Target, a bacterial protein tyrosine phosphatase: MNKRELPYRSVLFVCDVNTCRSQMAEAIFKKMLKDRHVDTEIEVNSGGIAPHARNGALVSLDARLSLKEEGIVLDDQKSSLDLKRRPEFIARADLLITMTGQQKEWIGSYPEARGKELCTLKEFVGGNGDIEDPSGKGDEIYRQGKEEIKRCLDLAIAKILKYNA

Starting binder, a 79-residue minibinder: SNINVEAMSREELERLAEETVRRLIELKPEERDYLEKVKEKLKRLLRDKDPEIVQIARREIKMLYKLLAKLEEEEAEAQ

The site centers on a target helix bearing the hydrophobic L61 and L65 and the charged D62, R64 and K68. Nearby are target D139, on another helix, and the loop residues R54, L58, V59, S60 and D76. The binder presents its second and third helices to this surface. All structures here are computed, and every change in binding is a prediction rather than a measurement. Each variant is made from the current lead and compared with it.

The first variant is R59M+L68A. Binder R59 forms a salt bridge with target D76, while binder L68 has no lasting contact. The predicted effect is positive, and both swaps are carried forward. M59 still rests against target D76, which gains a hydrogen bond from binder Q55 but also has the like-charged binder E6 nearby. Binder I56 trades target K68 for R64, and binder K41 and L42 ease away from target L61. A68 stays off the interface. The salt bridge appears dispensable, though neither swap can be credited alone.

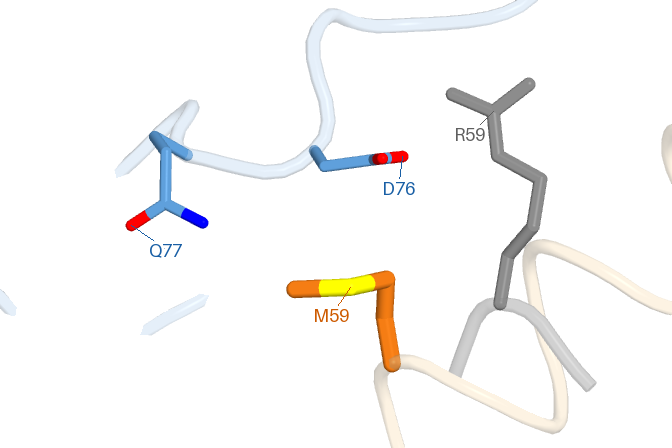
R59M beside target D76 and Q77, with the old side chain gray, the new one orange and target residues blue. These views use one predicted model apiece and draw its polar contacts as dashes; the description keeps to bonds found in a majority of the models.

D50E lengthens a binder loop residue that forms a salt bridge with target K68. Here the predicted effect is negative. E50 keeps the bridge, so the contacts do not explain the loss. The shorter aspartate may fit the loop's geometry better.

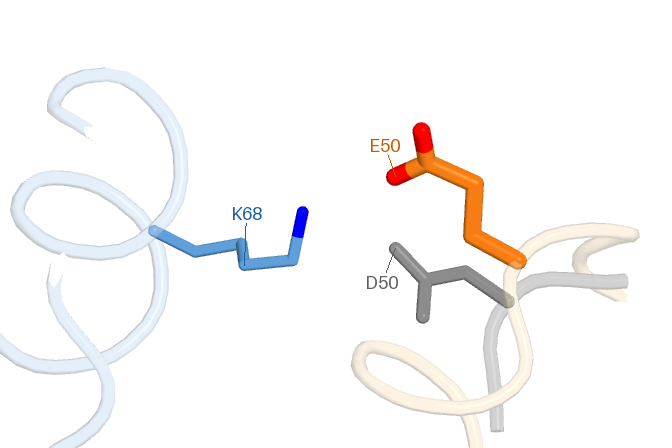
D50E next to target K68.

In L42W+E60M, both original binder residues face target L61: L42 grazes it and E60 lies against it. The predicted effect is strongly negative, and the binder can no longer be placed reliably. Tryptophan may be too bulky for position 42, but its part cannot be separated from the methionine's.

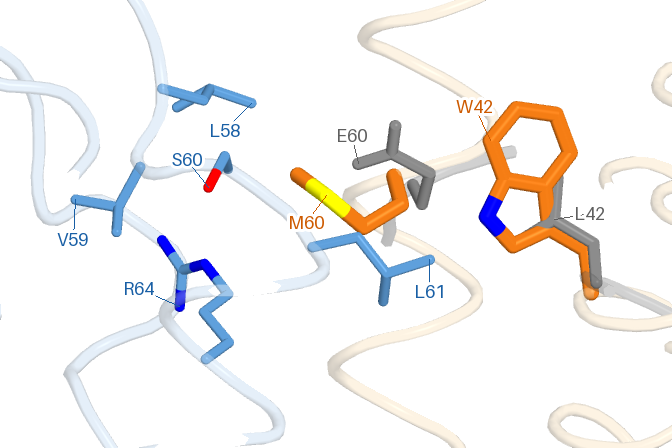
L42W+E60M with target L58, V59, S60, L61 and R64.

L42I+L45R changes binder L42 together with binder L45, which sits against target L61 and L65. The pair has a large negative predicted effect and leaves the binding mode uncertain. A charged arginine against two leucines is a plausible cause, although the branched isoleucine could contribute.

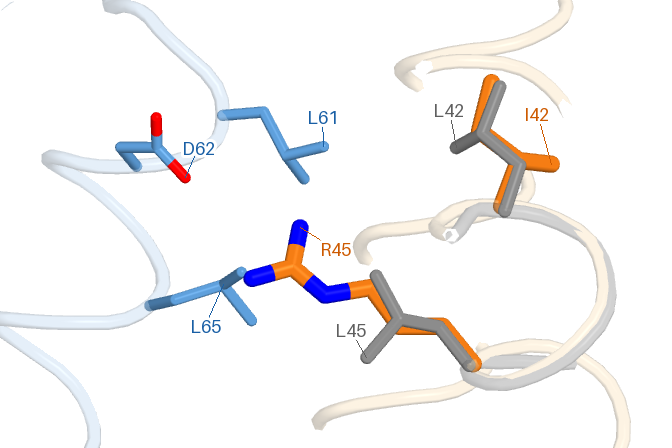
L42I+L45R overlaid on the lead's pose, near target L61, D62 and L65.

I56P alters a residue in the binder's third helix that touches target R64 and L65. The predicted effect is sharply negative, with no dependable placement. Proline lacks the backbone NH that a helix uses for hydrogen bonding and offers less hydrophobic reach, so it probably disturbs both helix and contact.

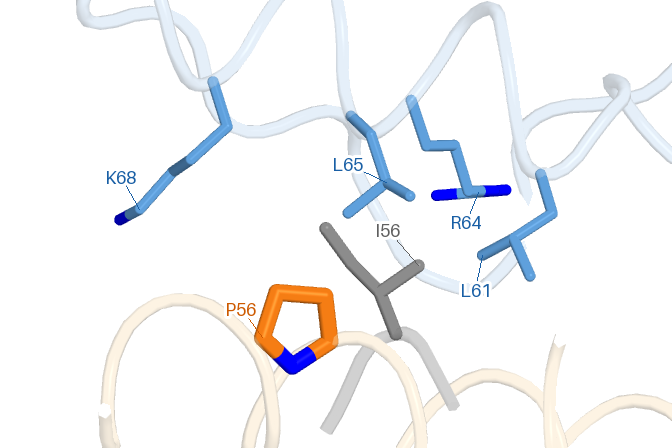
I56P among target L61, R64, L65 and K68.

D50T puts a small, neutral polar side chain in place of the binder aspartate paired with target K68. For this swap the predicted effect is strongly negative. T50 makes no lasting contact with the target, which suggests that the negative charge matters here.

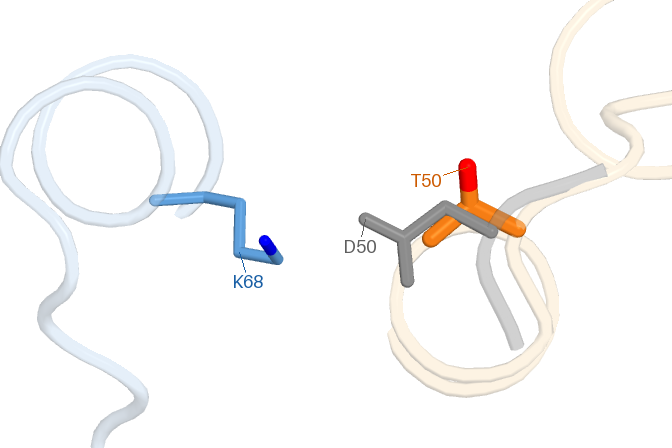
D50T with target K68.

D50M+I53V changes two binder neighbors of target K68: D50 pairs with its charge and I53 lies against it. A large negative effect is predicted, and no trustworthy arrangement emerges. Losing the acid could be enough, given D50T, so the cost of the smaller valine remains unknown.

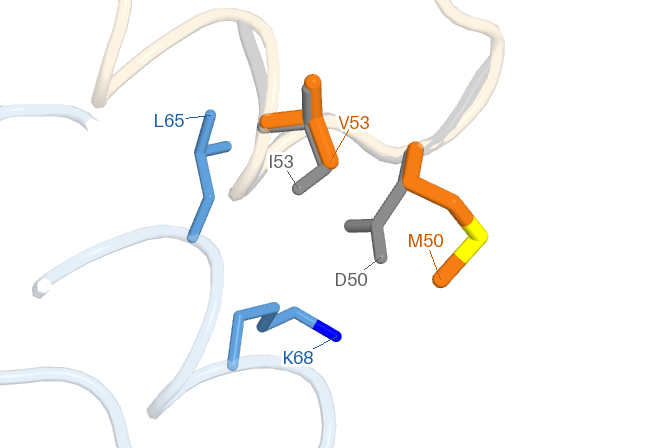
D50M+I53V overlaid on the lead's pose, beside target L65 and K68.

E60I makes binder position 60, which touches target L61, hydrophobic. The predicted effect is negative. I60 keeps that contact, binder K41 and L42 close in on the same leucine, and binder M59 reaches target R64. These added contacts do not account for the result, but hydrophobicity alone seems insufficient at this position.

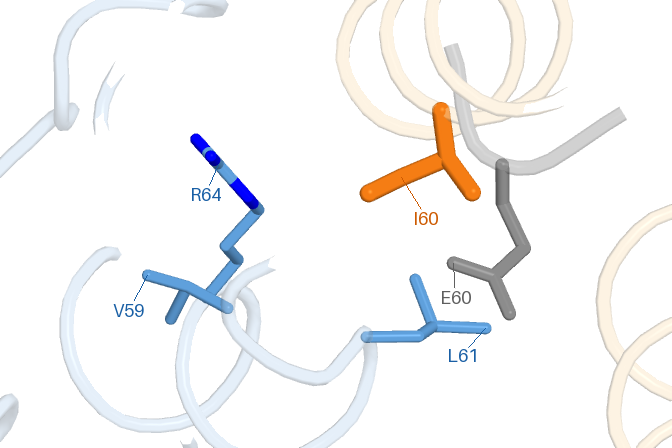
E60I near target V59, L61 and R64.

I56L exchanges the binder isoleucine against target R64 and L65 for its isomer. The predicted effect comes out negative. L56 keeps target L65 but touches K68 instead of R64. Binder K41 and L42 gain target L61, and binder M63 gains target R64, while binder Q55 and M59 both lose target D76. The different branching may reseat the helix at the expense of that edge of the site.

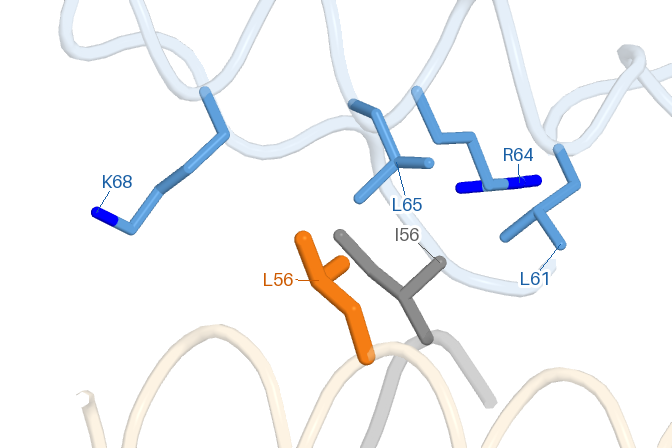
I56L with target L61, R64, L65 and K68.

I53K places a positive charge where binder I53 rests against target K68. This variant's predicted effect is negative. K53 finds no stable partner, and the binder shifts: its E52 loses close contact with target K68 and its Q55 loses the hydrogen bond to target D76, although its K41 and L42 move onto target L61. Repulsion between K53 and target K68 is a likely reason.

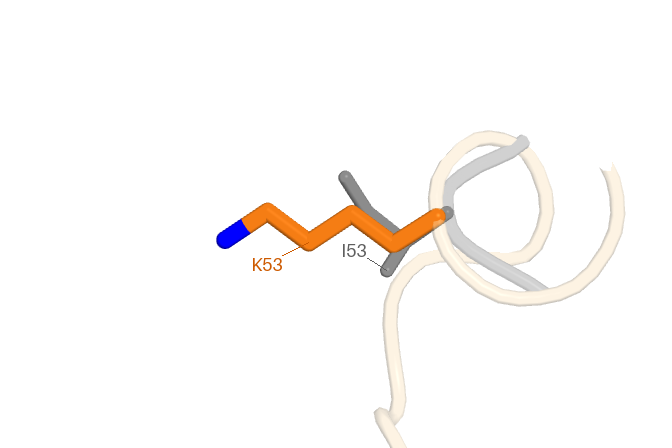
I53K with the earlier binder overlaid on the variant's pose, and no target residue near enough to draw.

L45M+E60D alters binder L45, against target L61 and L65, and binder E60, against target L61. The predicted effect is roughly neutral, and the current lead stays. The binder adopts a different pose, in which M45 has no lasting contact and D60 meets target A57 and L58, hydrogen bonding to the L58 backbone. The new contacts may offset the lost ones, so this does not show that methionine can do the job of L45.

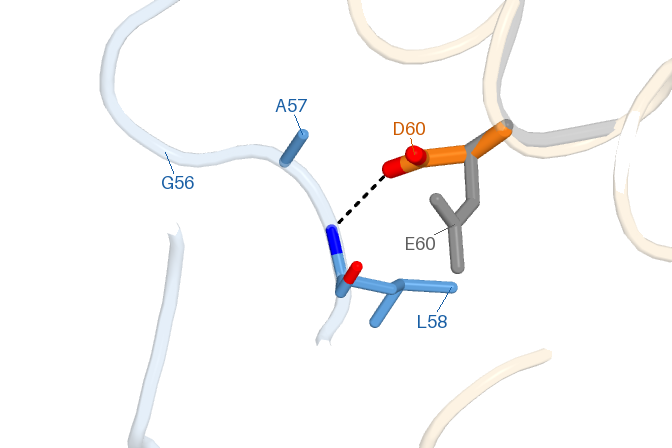
E60D near target G56, A57 and L58, with the earlier binder overlaid on the variant's pose.

D50V replaces the binder's salt bridge partner for target K68 with a small hydrophobic residue. The predicted effect is heavily negative, and the binder's position becomes unclear. Valine cannot pair with lysine and may sit poorly in the loop. Every uncharged replacement tried here has fared much worse than aspartate.

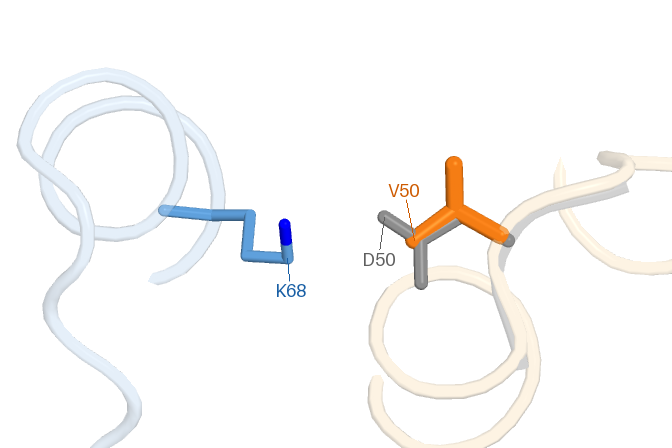
D50V overlaid on the lead's pose, beside target K68.

V38L enlarges a residue in the binder's second helix that has no lasting contact with the target. The predicted effect is positive, and this variant becomes the current lead. L38 just reaches target L61. That light touch may extend the hydrophobic patch, and leucine's greater preference for helices could also help.

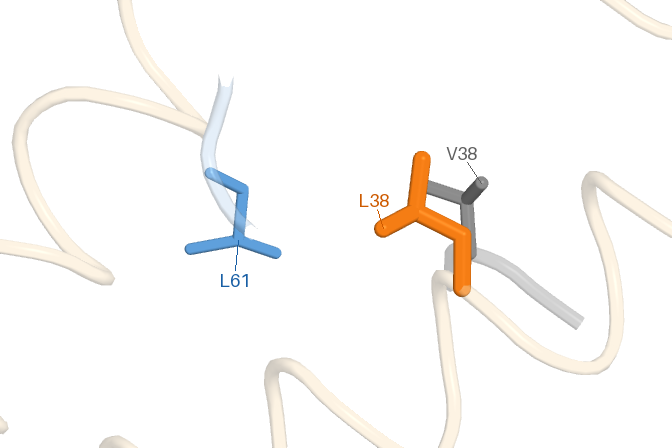
V38L near target L61.

L45Q substitutes a polar, uncharged side chain for the binder leucine against target L61 and L65. The predicted effect is negative and large, with no reliable model of the complex. Glutamine is close to leucine in size, so the likely problem is an amide in a hydrophobic contact.

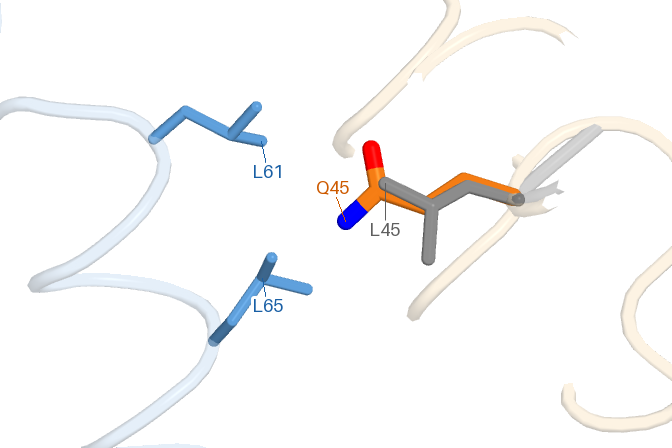
L45Q overlaid on the lead's pose, with target L61 and L65.

L42Y brings an aromatic ring to the binder position that brushes target L61. A strongly negative effect is predicted, and the binder finds no convincing placement. As with the tryptophan variant, crowding is plausible. L42 may matter more for the binder's own packing than its light target contact suggests.

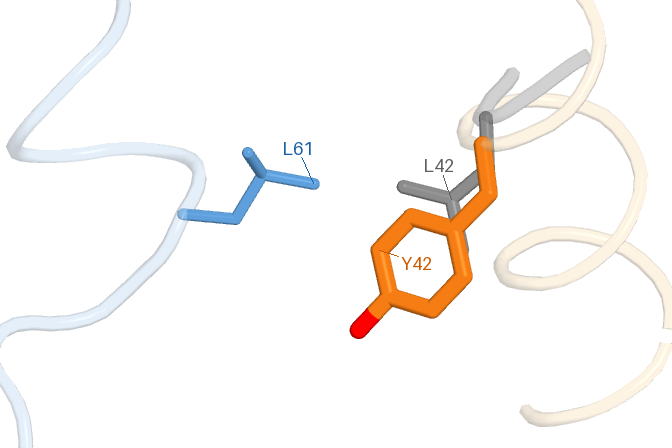
L42Y next to target L61.

L45R, now on its own, puts a charge where binder L45 meets target L61 and L65. The predicted effect is strongly negative, and the pose is unresolved. Arginine alone is thus enough to cause a loss like that of L42I+L45R, leaving the isoleucine's effect unknown. Together with L45Q, this points to a need for a nonpolar side chain.

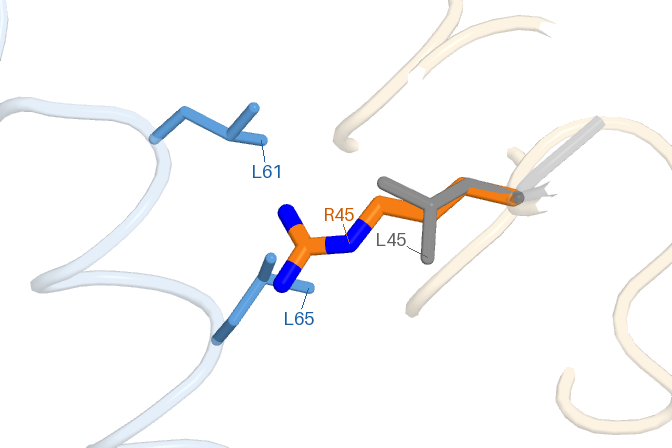
L45R overlaid on the lead's pose, with target L61 and L65.

E60Y replaces the binder glutamate touching target L61 with a large aromatic residue. The predicted effect is strongly positive, and the swap is kept. Y60 nestles against target L58, S60, L61 and R64 and hydrogen bonds to the backbone of target V59 and L61. Binder L38 and L42 settle firmly onto target L61. Binder I56 loses target R64, binder M59 loses target D76, and binder K28 comes near the like-charged target R54. Tyrosine probably outweighs these costs by pairing a broad ring with a hydroxyl that reaches the backbone, a combination that isoleucine, methionine and aspartate lack.

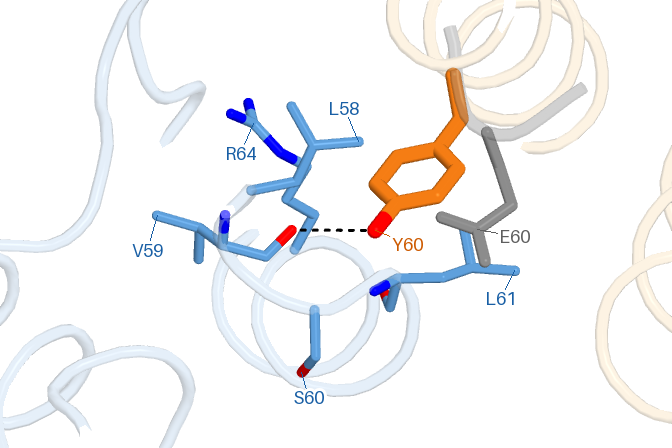
E60Y among target L58, V59, S60, L61 and R64.

The best design overall carries V38L+R59M+E60Y+L68A. It is predicted to bind far better than the starting binder, and its interface is modelled with confidence.

Final binder: SNINVEAMSREELERLAEETVRRLIELKPEERDYLEKLKEKLKRLLRDKDPEIVQIARMYIKMLYKLAAKLEEEEAEAQ

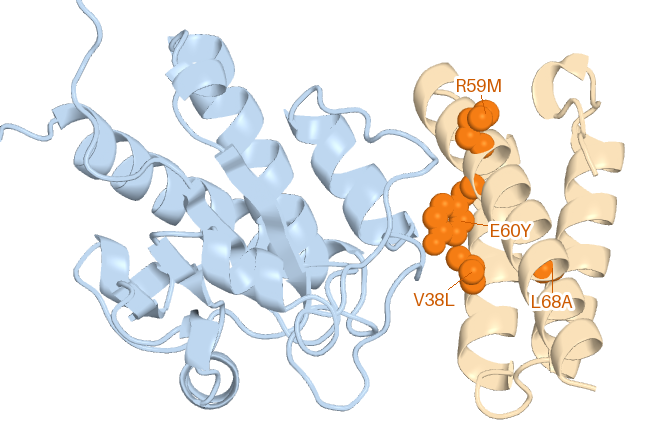
The whole final complex, with the target pale blue, the binder pale orange and side chains that differ from the start as orange spheres.

The predictions favor a hydrophobic center around target L61 and L65, supplied by leucines at binder positions 38, 42 and 45 and isoleucine at 56. They favor tyrosine at binder 60, where it can both pack and hydrogen bond to the target backbone. Next to it in the final model, binder M63, L64 and L67 cover target L58, though those positions were not varied.

At the rim, the predictions favor an acid at binder 50 facing target K68, preferably aspartate, supported by the hydrophobic binder I53. The model also pairs binder E52 with target K68, and binder K41 with target D62 and D139, both untested by swaps. A salt bridge from binder 59 to target D76 appears unnecessary.

The binder changes to avoid, as computed, are aromatic bulk at 42, polar or charged side chains at 45, loss of the acid at 50, lysine at 53, and proline or even leucine at 56. At 60, a simple hydrophobic residue such as isoleucine is not expected to match tyrosine.